Minibinder design against a Nocardioides MarR regulatory protein

The target is a MarR regulatory protein from an unclassified Nocardioides.

Target sequence: MSSERRSSPISRSPDAPASTSPKEGARPRRTVESLARQIDLVRTEYGHDFDVLPLKTLLLLHRIIATVSRAEGIELGPSKLNGTYFNILTVLHRCPGPISMKELAEALSVQPPNLTGAVRDLIDRGLLARNENPEDRRSYTVGIAPRGENLLSALLPGHWSMLSVIFSSLSHDELDVLSGLLERVLADIADPLGPKGLKPTLHDAANHTASDTT

Starting binder sequence: MNEYLEFLKERFGEPVEGTTDFLEESRDRLKAIIENADASDDDTVEAARTIIAVFDELIALQKAQ

A model of the two together, with the target as the first chain:
């Protein structure tokens, strides 16, 4: 007797077309699908032996990041900051001096055009300082200004308490293990020359040519 | 403000080891930031006052335990 042979004898309802939703064009997305439901759909498409753990882990990371971003919005909103503005201040606080927009974008893992508006806003507020780039006069460097340092210092206690709440379901040892696992994955995929990094492309060749010829 | 306080209450609304000290030491540090702030640094003073208000409420909740 197999559990899969115990089909319901009441399966007539699926066979009745009149039991379908009203003709109002019922929307298949009336509810947001749960994580468990999304995983079940993948197993339906690819079989129960399909290894869903990489997908599940990625989906969990996305949901954690989205939730953290909402919490940052609540934390930082009264100061007219968001997580992006806060991250800019944090990165520049740790730099020994002003850096280029390209370097800042790289540190934040964003594209430079997506950064320009935030940096301009922070400069206009006196939280960052803009300087001529001595290596490229068509660009500029940015550094954190003393008012930016002061504001960051005032925000950090609230930020530490928010992080403590976010991870409070994990013990210190569990969080240490999680951090180590995430660091291992990051090291593997972020290294463009590593075994799992992206292969060199036309983009890489152009960069080597441009940087070597002057 | 009220959403931020509610978010923090889960961990900081009770006198668990270390949470009281963290709240009180941080509040005192924020008060020092206000006292030493340049008169024109309204952003820093407003941020510090907001966080002090939240931390004062959390400390009061802990004492009500």
């Amino acid at each position: 007797m197999s559990s899969e042979r115990r089909s319901s004898p009441i399966s007539r309802s699926p066979d009745a077309p009149a039991s379908t939703s009203p003709k109002e064009g019922a929307r298949p997305r009336r509810t947001v699908e749960s994580l468990a439901r999304q995983i079940d759909l993948v197993r339906t498409e690819y079989g129960h032996d399909f290894d869903v753990l990489p997908l599940k882990t990625l989906l969990l990371l996305h949901r954690i990041i989205a939730t953290v971003s909402r919490a940052e919005g609540i934390e930082l909103g009264p100061s007219k900051l968001n997580g992006t503005y806060f991250n800019i201040l944090t990165v520049l606080h740790r730099c020994p001096g002003p850096i280029s927009m390209k370097e800042l974008a790289e540190a934040l893992s964003v594209q430079p055009p997506n950064l320009t508006g935030a940096v301009r806003d922070l400069i206009d507020r006196g939280l960052l300082a803009r300087n001529e780039n001595p290596e490229d006069r068509r660009s500029y460097t940015v550094g954190i200004a003393p008012r930016g340092e002061n504001l960051l210092s005032a925000l950090l206690p609230g930020h530490w308490s928010m992080l403590s709440v976010i991870f409070s379901s994990l013990s210190h040892d569990e969080l240490d293990v999680l951090s180590g696992l995430l660091e291992r994955v990051l090291a593997d995929i972020a290294d463009p020359l590593g075994p799992k990094g992206l292969k060199p492309t036309l983009h890489d060749a152009a960069n080597h040519t441009a940087s070597d010829t002057t | 403000m009220n959403e931020y306080l509610e978010f923090l209450k889960e961990r900081f609304g009770e006198p668990v080891e270390g949470t009281t000290d963290f709240l009180e030491e941080s509040r005192d540090r924020l008060k020092a930031i206000i006292e030493n702030a340049d008169a024109s640094d309204d952003d820093t003073v407003e941020a510090a006052r907001t966080i002090i208000a939240v931390f004062d409420e959390l400390i009061a909740l802990q004492k009500a335990q």

All structures and binding effects described here are computational predictions, and none comes from an experiment.

Candidate 1. With I51H, in the binder's third helix, the modelled interaction is essentially unchanged. Ile51 rests against target Leu155, whereas the histidine only grazes Ala154, Leu155 and Gly158. Binder Ile33 picks up target Ala154, while binder Arg11 and Ala47 lose their contacts with target Val165 and Leu155, respectively. The isoleucine's packing appears dispensable, but the replacement brings no benefit and the starting sequence remains the working design.

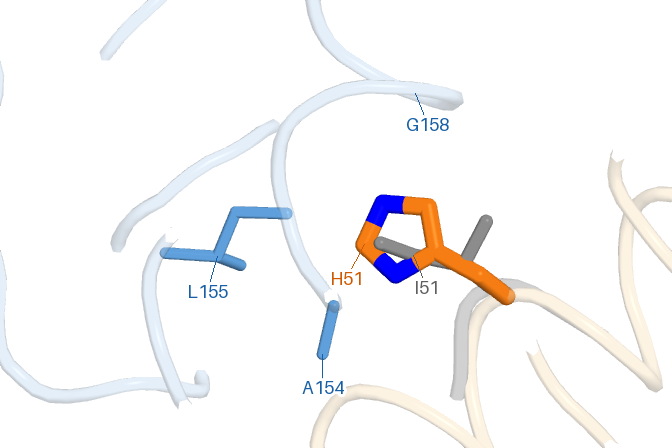
I51H beside target Ala154, Leu155 and Gly158, with the old side chain in gray, the new one in orange and target residues in blue. Each close-up shows one of several predicted models, with close polar atoms joined by dashes; the description keeps to bonds found in a majority of the models.

Candidate 2. D43N, also in helix 3, scores far below the working design. Asp43 forms a salt bridge with target Arg125. Asparagine is nearly the same shape but uncharged, and it makes only faint contact with Arg125 and Leu151. New contacts elsewhere, including binder Met1 and Thr50 against target Pro78, do not compensate, and binder Tyr4 loses its packing on target Gly158. The missing charge pair is the likely cause, and Asp43 stays.

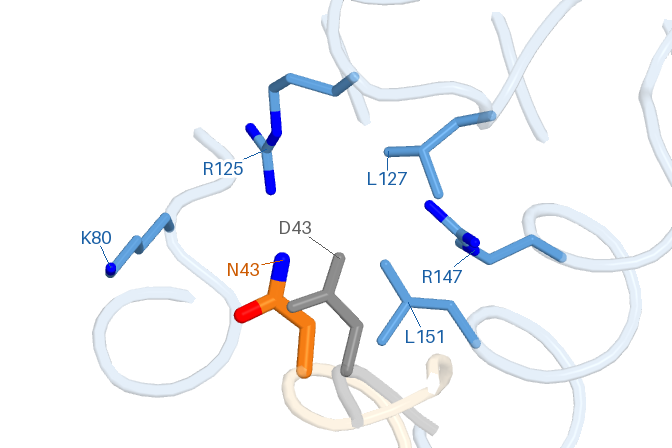
D43N with target Arg125, Arg147 and Leu151.

Candidate 3. The pair E3S/I33L scores about level with the working design. In helix 1, serine touches target Ile74 just as Glu3 does. In helix 2, leucine keeps the contact of Ile33 with target Ser153 and adds Ala154, and binder Met1 also reaches target Pro78. These small additions yield no clear predicted gain, so neither replacement is kept.

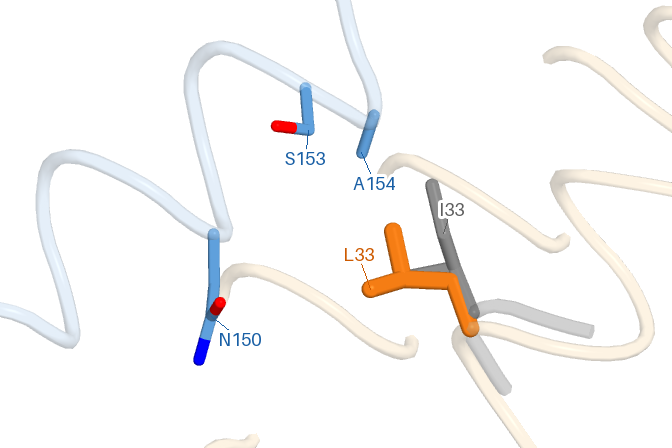
I33L with target Asn150, Ser153 and Ala154.

Candidate 4. E3D leaves the modelled interaction about where it was. The shorter acidic side chain still lies against target Ile74. Since glutamate, aspartate and serine all make this contact, position 3 seems to demand neither a particular length nor a charge. The working design retains Glu3.

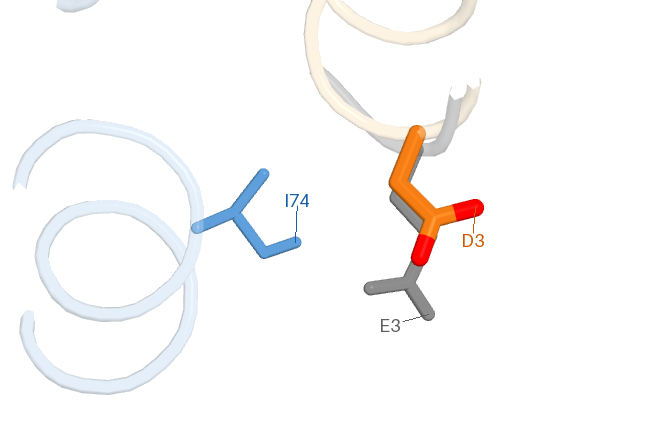
E3D next to target Ile74.

Candidate 5. F12M/D41H makes the modelled interaction much weaker, and the binder can no longer be placed reliably on the target. In the working design, Phe12 of helix 1 covers target Ser161, Ser164 and Val165. Asp41, in the loop before helix 3, forms a salt bridge with target Arg147 and a hydrogen bond with Asn150. Losing the flat ring, the negative charge or both could be responsible, and the pair is dropped.

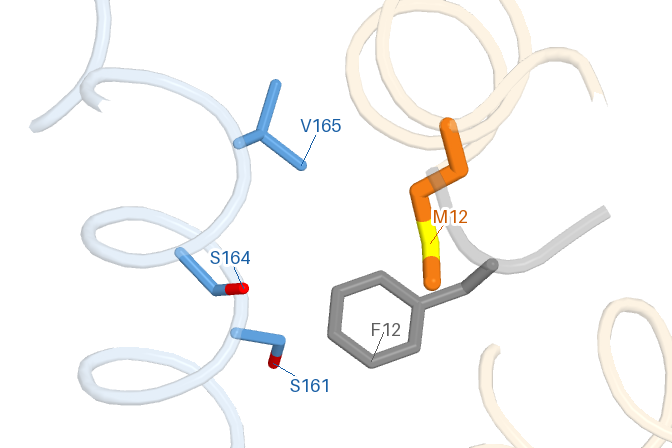
F12M, overlaid on the working design's pose, with target Ser161, Ser164 and Val165.

Candidate 6. L30F, in helix 2, scores far below the working design and yields no dependable binding pose. Leu30 fits against target Ala154 and Pro157. Phenylalanine is also hydrophobic, so the trouble is probably shape: a larger, rigid ring may not fit where the binder lies close to the target helix. Leucine is retained.

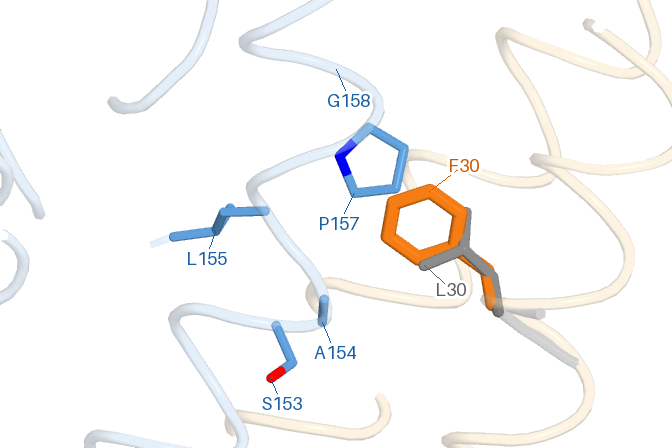
L30F, overlaid on the working design's pose, near target Ala154 and Pro157.

Candidate 7. With F22D/S26E the modelled interaction gets much weaker, and the binder's placement becomes uncertain. Both positions are in helix 2, where Phe22 lies against target Pro157 and Trp160 and Ser26 touches Pro157. Two carboxylates are plausibly a poor match for these largely nonpolar rings, though their separate effects are unknown. Neither is carried forward.

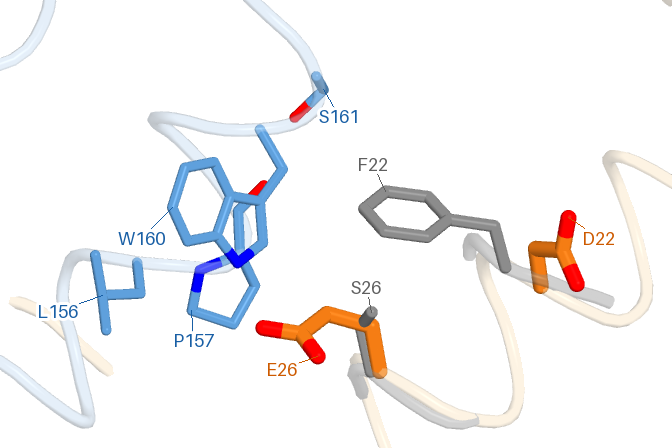
F22D/S26E, overlaid on the working design's pose, near target Pro157 and Trp160.

Candidate 8. R11S, in helix 1, scores below the working design. Arg11 hydrogen-bonds to target Ser164 and lays its long side chain across Ser164 and Val165. Serine still touches Val165 and finds a hydrogen bond to target Ser168, but it gives up Ser164. That exchange appears unfavorable, even with a new contact between binder Phe55 and target Gly158, so arginine stays.

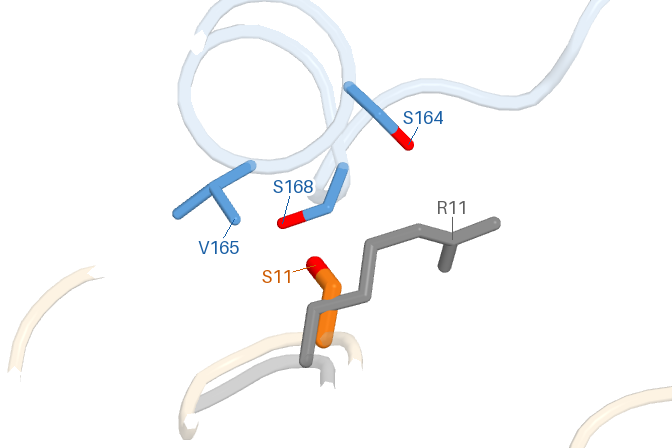
R11S with target Ser164, Val165 and Ser168.

Candidate 9. L8Y weakens the modelled interaction sharply, leaving no trustworthy pose. Leu8, in helix 1, sits against the small side chain of target Ser161. A bulky ring with a hydroxyl at its tip may crowd this spot or disturb the binder's own packing. The replacement is discarded.

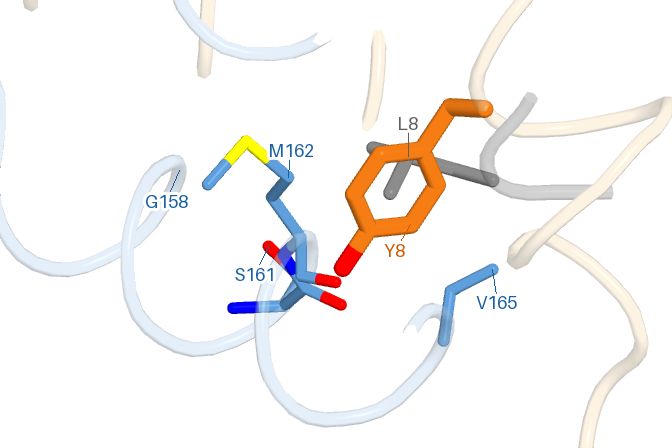
L8Y, overlaid on the working design's pose, near target Gly158, Ser161, Met162 and Val165.

Candidate 10. Y4F, in helix 1, makes the modelled interaction stronger. Tyr4 contacts target Ile74, Glu75 and Gly158 and hydrogen-bonds to the Gly158 backbone. Phenylalanine cannot make that bond, but it keeps all three neighbors and adds Met162, while binder Phe55 gains target Ser161. A purely nonpolar ring may settle better between Ile74 and Met162, and a partly buried hydrogen bond does not always repay the cost of shedding water. Y4F enters the working design.

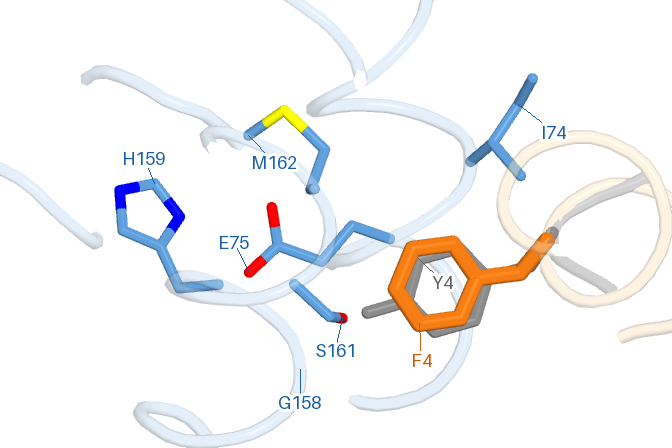
Y4F among target Ile74, Glu75, Gly158 and Met162.

Candidate 11. F22E/D43E scores below the new working design. Phe22, which now contacts target Pro157, Trp160 and Ser161, becomes a glutamate with no lasting hold on the target, and binder Ser26 loses Pro157 too. Glu43 keeps the salt bridge to target Arg125 and adds one to Arg147, although it lacks the contact of Asp43 with Leu151. The contacts point toward position 22 as the cause, but neither replacement is tested alone, and both are dropped.

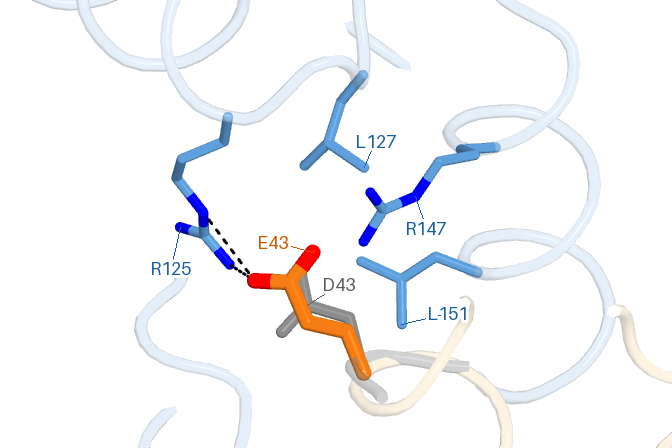
D43E with target Arg125, Arg147 and Leu151.

Candidate 12. Under M1V/F22M the modelled interaction gets weaker. Met1, at the binder's N-terminus, touches target Pro78 in the working design, and valine does not keep this contact. Met22, although hydrophobic, fails to stay on target Pro157, Trp160 and Ser161. Binder Phe12 also loses target Ser164, and binder Ser26 loses Pro157. This suggests that position 22 benefits from a ring, though M1V may share in the decline. The working design is unchanged.

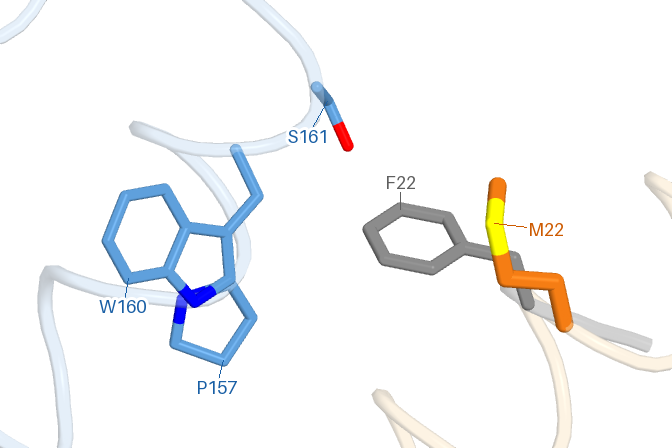
F22M near target Pro157, Trp160 and Ser161.

Candidate 13. L30F/I51S falls far below the working design. Here Phe30 does contact target Ala154 and Pro157, as leucine does. Ser51 merely brushes target Ala154, whereas Ile51 now rests on Gly158. Binder Phe55 gains Gly158, but binder Arg11 and Phe12 both lose their packing against target Ser164. The poor showing of L30F in candidate 6 makes the ring a likely cause, perhaps by shifting the binder, while the serine's share is unknown. Neither is kept.

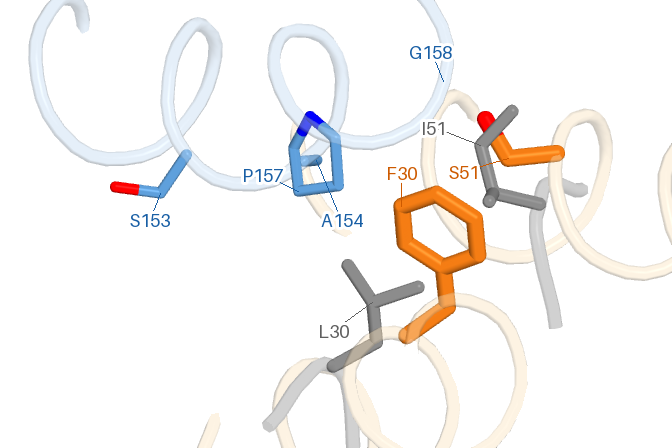
L30F/I51S with target Ala154, Pro157 and Gly158.

Candidate 14. For M1W/F12Q the modelled interaction is much weaker, with no reliable arrangement of the two chains. Tryptophan adds bulk where Met1 meets target Pro78, and glutamine puts a polar amide where Phe12 covers target Ser161, Ser164 and Val165. Both candidates lacking Phe12 lose their pose, which hints that the ring matters, but each carries a second replacement. Met1 and Phe12 remain.

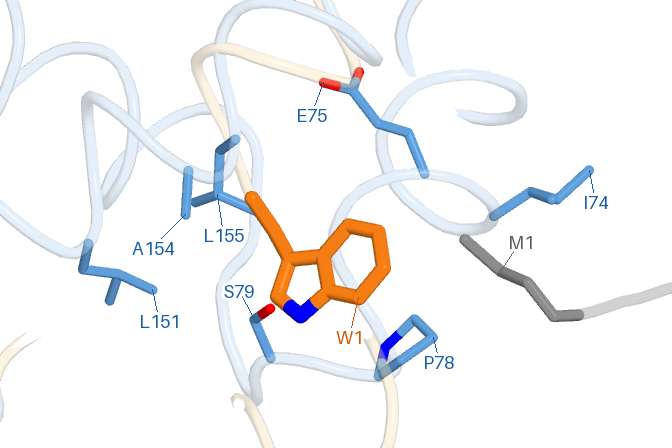
M1W, overlaid on the working design's pose, near target Ile74, Glu75 and Pro78.

Candidate 15. F55H, in helix 3, scores far below the working design, and the prediction settles on no credible pose. Phe55 lies against target Pro157 and Ser161. Histidine is aromatic too, but smaller and more polar, so the position probably needs a hydrophobic ring, whether for the target or for the binder's own core. Phenylalanine is kept.

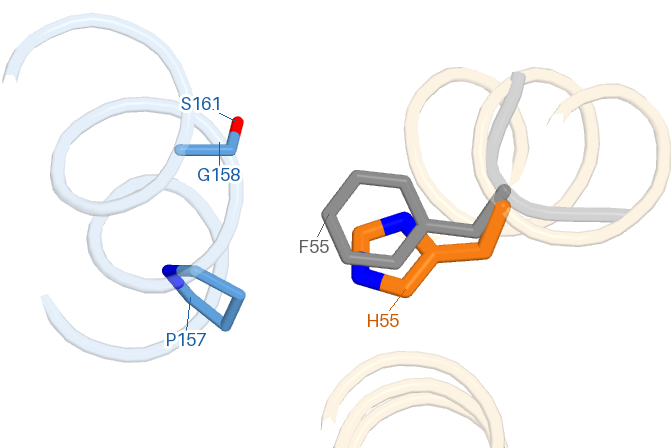
F55H, overlaid on the working design's pose, with target Pro157, Gly158 and Ser161.

Candidate 16. F7L makes little difference to the modelled interaction. Phe7, in helix 1, presses against target Ala71, Met162 and Val165, and leucine only skims the same residues. The contacts do not explain why the looser fit is tolerated. With nothing gained, Phe7 stays in the working design.

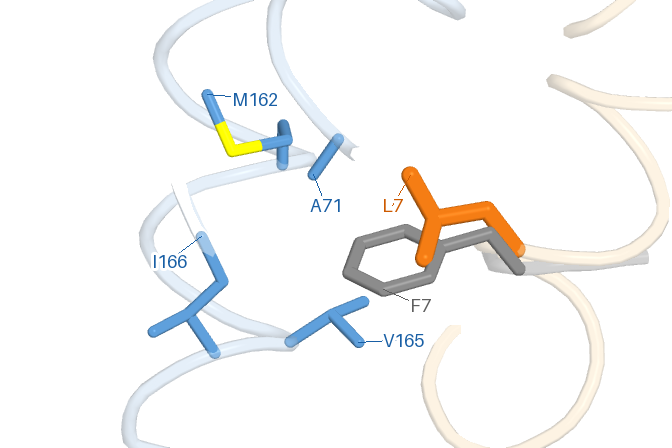
F7L with target Ala71, Met162, Val165 and Ile166.

Candidate 17. T50Y/I51H, at adjacent positions in helix 3, scores above the working design. Thr50 has no consistent target contact, whereas tyrosine reaches Pro78 in a target loop. His51 trades the packing of Ile51 on target Gly158 for light contacts with Ser79, Ala154, Leu155 and Gly158. Binder Phe22 loses target Pro157, and binder Phe55 loses Ser161. Aromatic rings often pack well on proline, and I51H alone is neutral in the starting design, so Tyr50 is the likelier source of the gain, although it is never tested alone. Both replacements are carried forward.

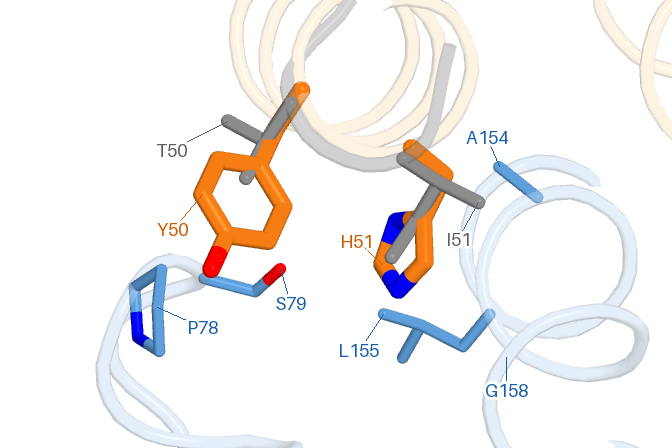
T50Y/I51H with target Pro78, Ser79, Ala154, Leu155 and Gly158.

The best design overall is candidate 17, which carries Y4F/T50Y/I51H. It scores above the starting design, and its interface is predicted with confidence.

Final binder sequence: MNEFLEFLKERFGEPVEGTTDFLEESRDRLKAIIENADASDDDTVEAARYHIAVFDELIALQKAQ

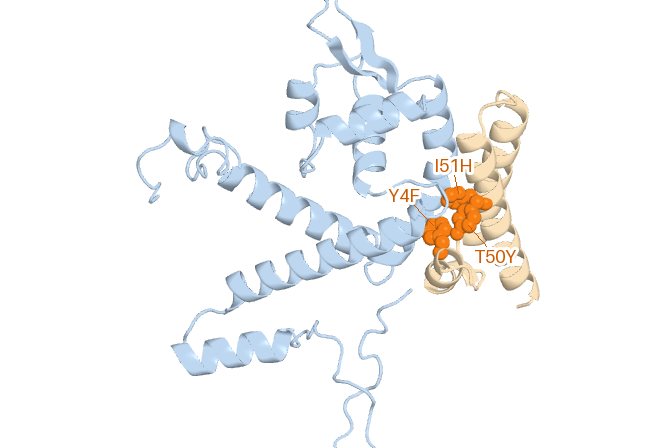
The whole final complex, with the target in pale blue, the binder in pale orange and the side chains that differ from the start as orange spheres.

For this target, the predictions favor a largely hydrophobic binder face along the helical stretch from target Ala154 to Val165. Binder position 4 does better with phenylalanine than tyrosine beside target Ile74 and Met162. Leucines suit positions 8 and 30, against target Ser161 and Ala154/Pro157, and phenylalanine suits position 55, against Pro157. Phe12 and Phe22 also look worth keeping, though the evidence comes only from paired replacements.

Among polar contacts, the predictions favor an acidic residue at binder position 43, facing target Arg125, and arginine over serine at position 11, facing target Ser164. Tyr50 against target Pro78 is favored in combination with His51. Positions 3, 7, 33 and 51 tolerate at least some change. The replacements to avoid, on these predictions, are bulky rings at 8 or 30, histidine at 55, loss of the charge at 43 and, less certainly, removal of the rings at 12 and 22.